Client: The target is an ABM domain-containing protein from the Terrabacteria group: MSVVKINAIHVPEGKGPELEQASRPVPTRWTPGFEGFQLLRPVKGDDRYFVVTTWATEEDYRNWRDGKAGEHHGGDRRPVATGADLLEFETVEF

The starting minibinder is: MNMSKKERKRLKKRIFRLGVMLLMFGDDDPELIREFERFLANDNMSDEELIRFERRLEEALKKRQ

A model of the two together, with the target as the first chain:
Amino acid sequence: MSVVKINAIHVPEGKGPELEQASRPVPTRWTPGFEGFQLLRPVKGDDRYFVVTTWATEEDYRNWRDGKAGEHHGGDRRPVATGADLLEFETVEF
Amino acid sequence: MNMSKKERKRLKKRIFRLGVMLLMFGDDDPELIREFERFLANDNMSDEELIRFERRLEEALKKRQ
């Protein structure tokens, strides 16, 4: 099972190529639990770009998100609320 | 501050890169993400606004390093 995090943003018409160029896959440095990165260009159904990262576990994601500066319990307060801009999934294994 | 057109272009490219890096971290800071969307939509930000926004992006990314 992996966890998937998607940030969805509106990109004005004409700015897509610049965003894509800025996101050009550079080999990411080794990060514990990081499994991949994708940038999804909208085609049909939704008009937002999706920035997708995949992580082995939620803890691996949170360690990276918060860094060591978030080692206090503060790292898990979110989220009651406002995660409308971040979509979170788990992969289903068969 | 008076940036040349070339310097302003370079700063904007850096902001694009930093904004994408923010999104790659998967951190959903709604305020900062909305500011990045506004940057994408507004070609007429002042030099001072661009410099300040770039610094905010750097600070946000540094905390996650």

Consultant: All structures and binding effects here are computed predictions, not measurements.

Client: What happens in the binder with phenylalanine 16 to leucine, leucine 23 to isoleucine and aspartate 28 to alanine?

Consultant: The modelled interface holds about level, so the start remains the running best. In helix 1, Leu16 keeps target Glu18 and Ala22 but loses Leu19. Ile23 still packs against target Asn7, Ile9 and Val51, without the backbone hydrogen bond to Asn7. Loop position 28 makes no lasting contact either way.

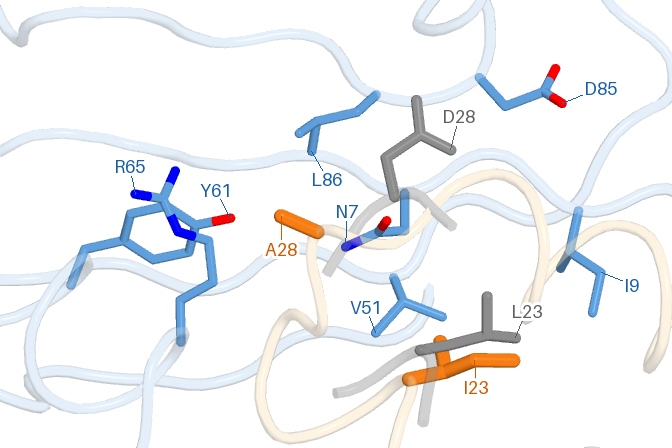
Leucine 23 to isoleucine and aspartate 28 to alanine near target Asn7, Ile9 and Val51, with old side chains gray, new ones orange and target residues blue. Each close-up shows one of several predicted models, with close polar atoms joined by dashes; only those that persist from model to model count as bonds in the text.

Client: And phenylalanine 25 to histidine, proline 30 to arginine and glutamate 37 to aspartate?

Consultant: A predicted loss, with no reliable placement of the binder. Phe25 lay against target Trp64, while Glu37 in helix 2 touched target Ile9 and hydrogen-bonded to the His10 backbone. The shorter aspartate may not reach, but no replacement is isolated.

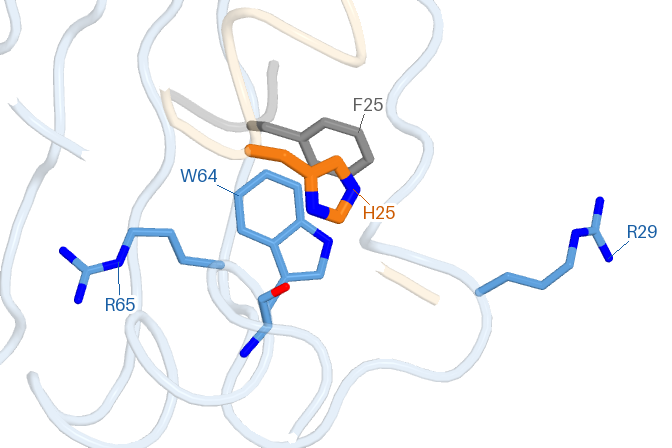
Phenylalanine 25 to histidine, with target Arg29, Trp64 and Arg65.

Client: What about phenylalanine 25 to glycine, glycine 26 to alanine and arginine 64 to histidine?

Consultant: The modelled interface improves greatly, and this mutant becomes the running best. The loop residues trade jobs: Gly25 takes over the backbone hydrogen bond to target Tyr61, and Ala26 takes over packing on target Trp64. In helix 3, His64 keeps arginine's contact with target Arg65 and adds packing and a backbone hydrogen bond at Trp64. Removing the phenyl ring may let the loop settle closer, though the replacements share the credit.

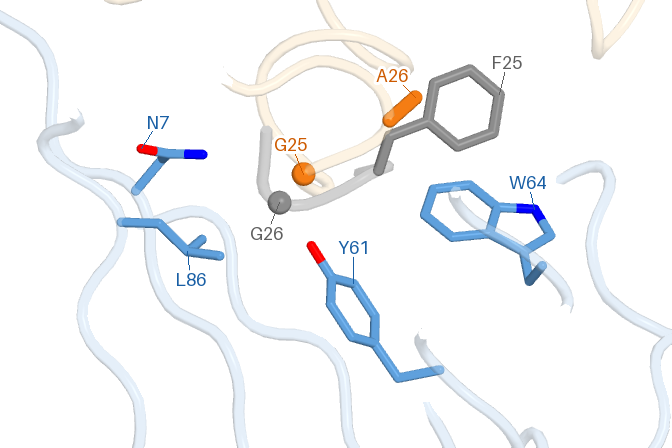
Phenylalanine 25 to glycine and glycine 26 to alanine near target Tyr61 and Trp64, with the old binder laid onto the new pose.

Client: How about alanine 26 to isoleucine, glutamate 37 to arginine and aspartate 43 to glycine?

Consultant: The predicted loss is large, and the binding position becomes uncertain. Glycine cannot keep Asp43's salt bridge to target Lys15, arginine reverses the charge beside target His10, and isoleucine may crowd target Trp64.

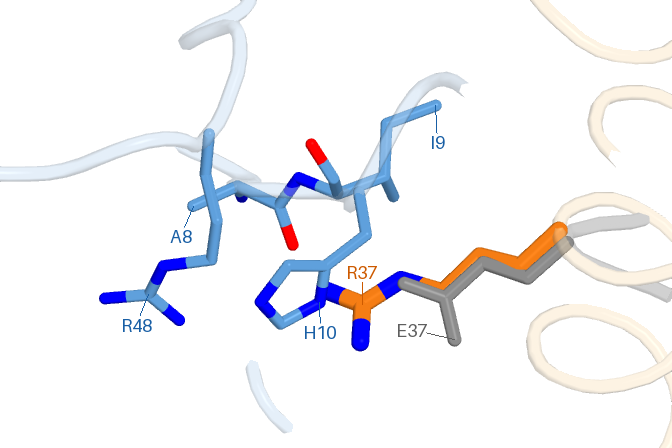
Glutamate 37 to arginine near target Ile9 and His10, with the mutant laid onto the earlier pose.

Client: Proline 30 to lysine and leucine 40 to serine, both in helix 2?

Consultant: The modelled interface deteriorates. Position 30 shifts from target Gly83 and Ala84 to Thr82 and Ala84. Leu40 packed against target Pro12 and made a backbone hydrogen bond with Lys15, whereas small, polar serine only grazes them, suggesting that this site needs nonpolar bulk. Binder Arg34 also loses its salt bridge to target Asp85.

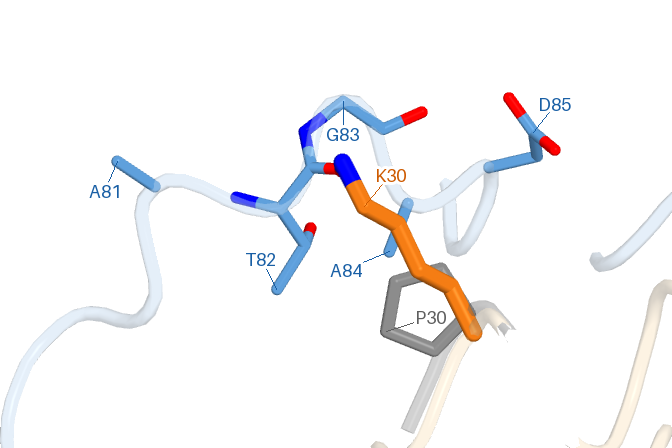
Proline 30 to lysine, with target Thr82, Gly83 and Ala84.

Client: What follows from glycine 25 to tryptophan, aspartate 43 to glutamate and lysine 63 to tryptophan?

Consultant: A large predicted loss. Glu43 keeps the salt bridge, and Trp63 gains packing on target Lys68 and His72. But the binder shifts, and Trp25 occupies target Trp64 while binder Met24 and Ala26 lose it. The big ring may displace its neighbours.

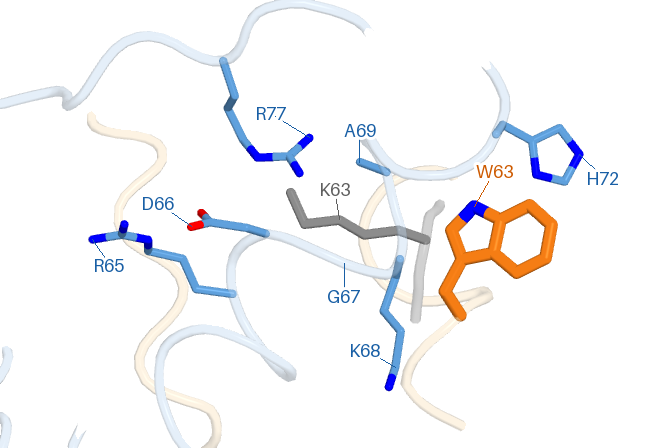
Lysine 63 to tryptophan, with target Gly67, Lys68 and His72.

Client: Methionine 24 to arginine with alanine 26 to leucine?

Consultant: The modelled interface deteriorates sharply, leaving no dependable pose. Met24, in helix 1, sat against target Phe37, Thr53 and Trp64, a largely nonpolar patch where a charge is probably costly. Leucine may also be too big for Ala26's place on Trp64.

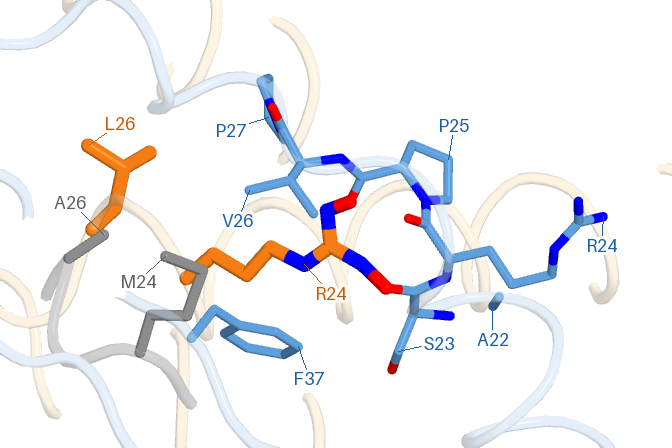
Methionine 24 to arginine and alanine 26 to leucine, with target Ser23, Pro27 and Phe37.

Client: And leucine 23 to isoleucine with lysine 63 to leucine?

Consultant: This brings a large predicted loss and no trustworthy placement. Leu23 lay on the target's strands, while Lys63 only brushed target Arg65 to Ala69. Isoleucine was tolerated in the first mutant, so the altered background or Leu63 may matter; the contacts don't settle it.

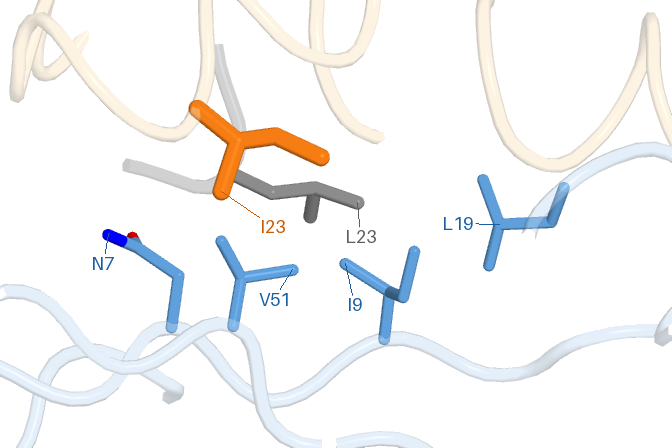
Leucine 23 to isoleucine, with target Asn7, Ile9, Leu19 and Val51.

Client: What about leucine 22 to histidine and phenylalanine 39 to tyrosine?

Consultant: Here the modelled interface deteriorates badly. Before and after, position 22 in helix 1 merely skims target Asn7, and position 39 in helix 2 has no stable target contact. Yet binder Phe36 loses target Leu19, and Leu40 its hydrogen bond to target Lys15. The added polarity may disturb the binder's own packing.

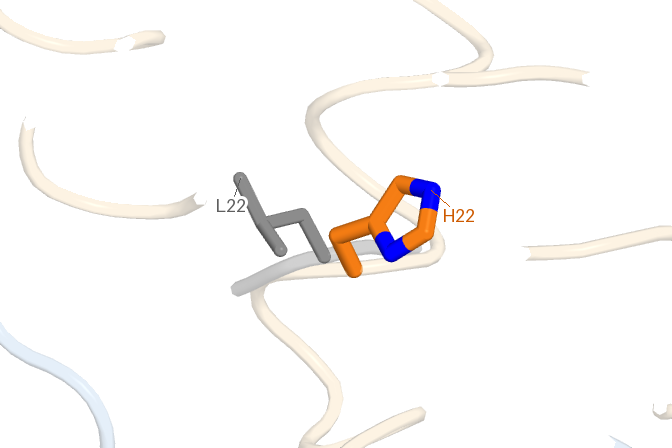
Leucine 22 to histidine, with no target residue close enough to draw.

Client: Leucine 23 to tyrosine and glutamate 37 to arginine?

Consultant: The predicted loss is severe, with the binder's placement unresolved. Tyrosine may overfill leucine's place against target Ile9 and Val51, and arginine may not reproduce glutamate's hydrogen bond to target His10. Either could be responsible.

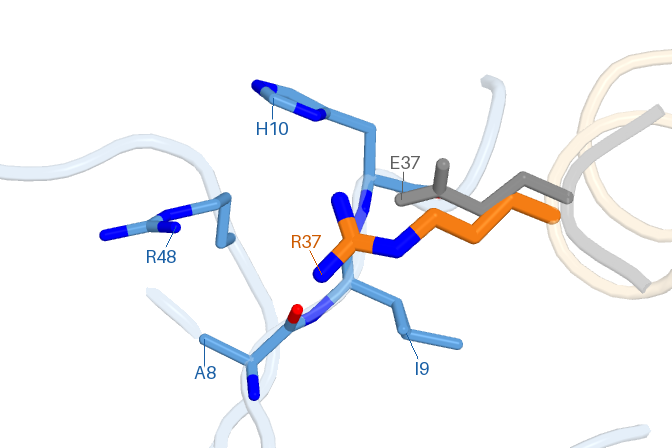
Glutamate 37 to arginine near target Ala8, Ile9 and His10, with the mutant laid onto the earlier pose.

Client: How do leucine 22 to tyrosine and aspartate 28 to valine fare?

Consultant: They give a large predicted loss. Tyr22 gives up a faint contact with target Asn7, and position 28 drifts from target Pro79 to Ala81 toward Asn7. Binder Met24 and Ala26 both lose target Trp64, which suggests an indirect disturbance of the loop.

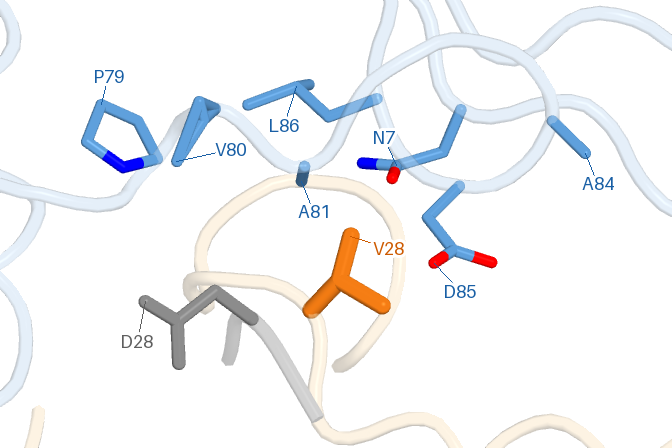
Aspartate 28 to valine, with target Asn7, Pro79, Val80 and Ala81.

Client: And phenylalanine 16 to tyrosine with leucine 40 to methionine?

Consultant: A predicted gain makes this the running best. Tyr16 packs on target Glu18 and Leu19 as phenylalanine did. Met40 keeps leucine's contacts and adds target Ile9 and Val11, plausibly because its flexible chain reaches further across this nonpolar patch. Binder Glu37 loses its hydrogen bond to target His10. Neither replacement is tested alone.

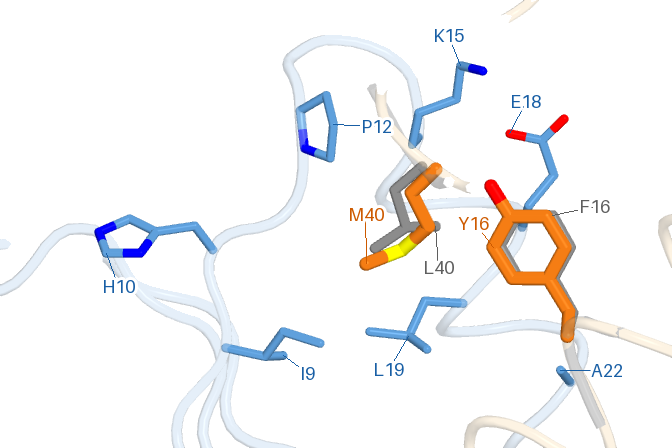
Leucine 40 to methionine and phenylalanine 16 to tyrosine, with target Ile9, Pro12, Glu18 and Leu19.

Client: Glutamate 37 to aspartate, methionine 40 to glutamine and lysine 63 to arginine?

Consultant: The modelled interface deteriorates heavily, and no credible pose emerges. Glu37 and Met40 both lay against target Ile9, and Lys63 against target Asp66 and Gly67. Glutamine is near methionine's size but polar, so, like serine, it probably suits that patch poorly.

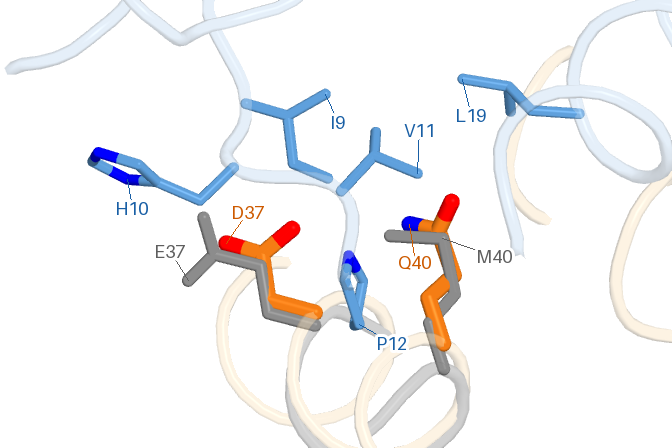
Methionine 40 to glutamine and glutamate 37 to aspartate near target Ile9, Val11 and Pro12, with the mutant laid onto the earlier pose.

Client: What about aspartate 27 to glycine and isoleucine 33 to leucine?

Consultant: The modelled interface improves, giving a new running best. Asp27 hardly reached target His73, whereas Gly27 hydrogen-bonds backbone to backbone with target Arg65. Binder Asp28 now packs on Arg65, and Met24 trades packing on target Trp64 for a backbone hydrogen bond, though Gly25 loses target Tyr61. Glycine's flexibility may allow this rearrangement, but Leu33, still marginal in helix 2, could contribute.

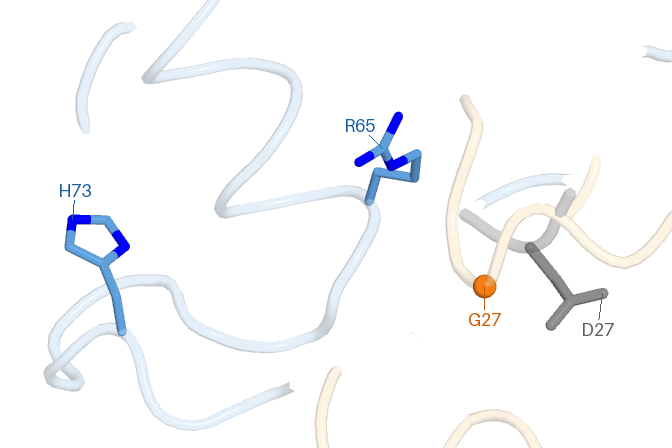
Aspartate 27 to glycine, with target Arg65 and His73.

Client: Alanine 26 to valine and proline 30 to serine?

Consultant: The result is a predicted loss. Val26 loses alanine's contact with target Trp64, and Ser30 loses proline's with target Thr82. Binder Gly27 and Asp28 also let go of target Arg65. As with isoleucine and leucine, position 26 may lack room for a branched side chain.

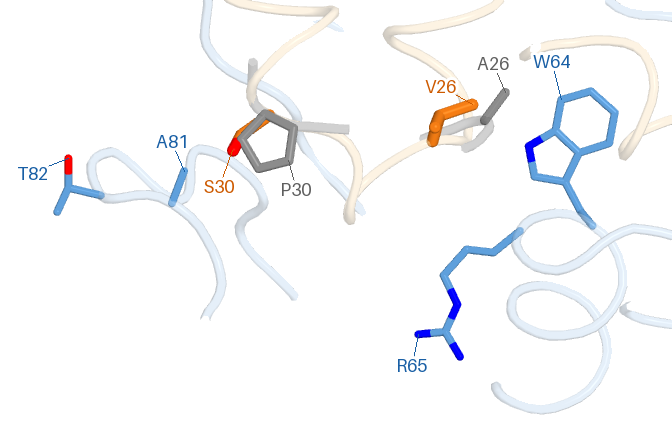
Proline 30 to serine and alanine 26 to valine, with target Trp64, Arg65 and Thr82.

Client: And methionine 24 to glycine with histidine 64 to arginine?

Consultant: The modelled interface deteriorates steeply. Gly24 makes a backbone hydrogen bond to target Thr53 but abandons methionine's packing on Phe34, Phe37 and Thr53, probably leaving a hollow. Binder Arg64 still touches target Trp64, without histidine's hydrogen bonds to the backbone of Trp64, Arg65 and Gly67.

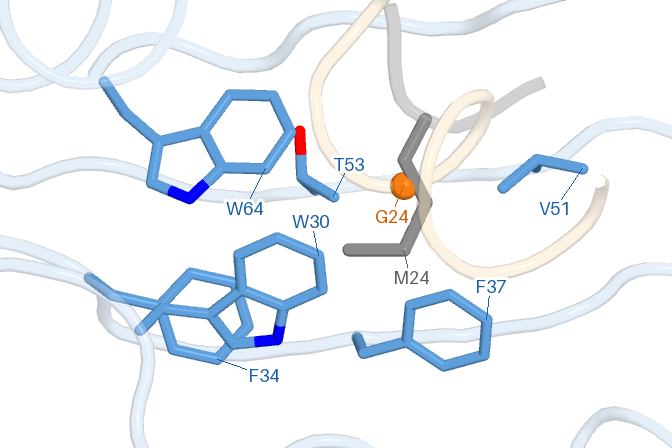
Methionine 24 to glycine, with target Phe34, Phe37, Thr53 and Trp64.

Client: Which design comes out best overall?

Consultant: The one carrying Tyr16, Gly25, Ala26, Gly27, Leu33, Met40 and His64, a large predicted gain over the start with a confidently modelled interface: MNMSKKERKRLKKRIYRLGVMLLMGAGDDPELLREFERFMANDNMSDEELIRFERRLEEALKKHQ

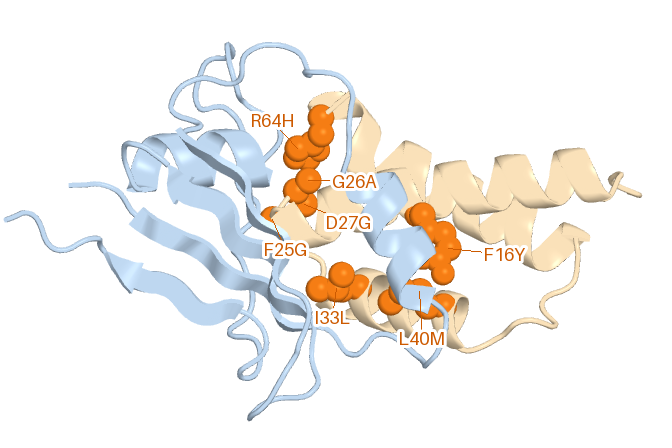
The final complex, with the target pale blue, the binder pale orange and side chains that differ from the start as orange spheres.

Client: So what does this target want from a binder?

Consultant: The predictions favor nonpolar side chains on its strands: binder Leu23 on target Ile9 and Val51, Met24 on Phe37 and Thr53, and Phe36 and Met40 around Ile9. Binder Tyr16 and Val20 cover the target helix from Glu18 to Ser23, and an acid at 43 pairs with target Lys15. Around target Trp64 to Gly67, they favor a small-residue loop, Gly25, Ala26 and Gly27, with hydrogen bonding from binder His64.

They disfavor bulk at binder positions 25 and 26, charge or glycine at 24, polar residues at 40, and replacing Leu22, Pro30 or Glu37. Every replacement came in combination, so each single-position preference remains an inference.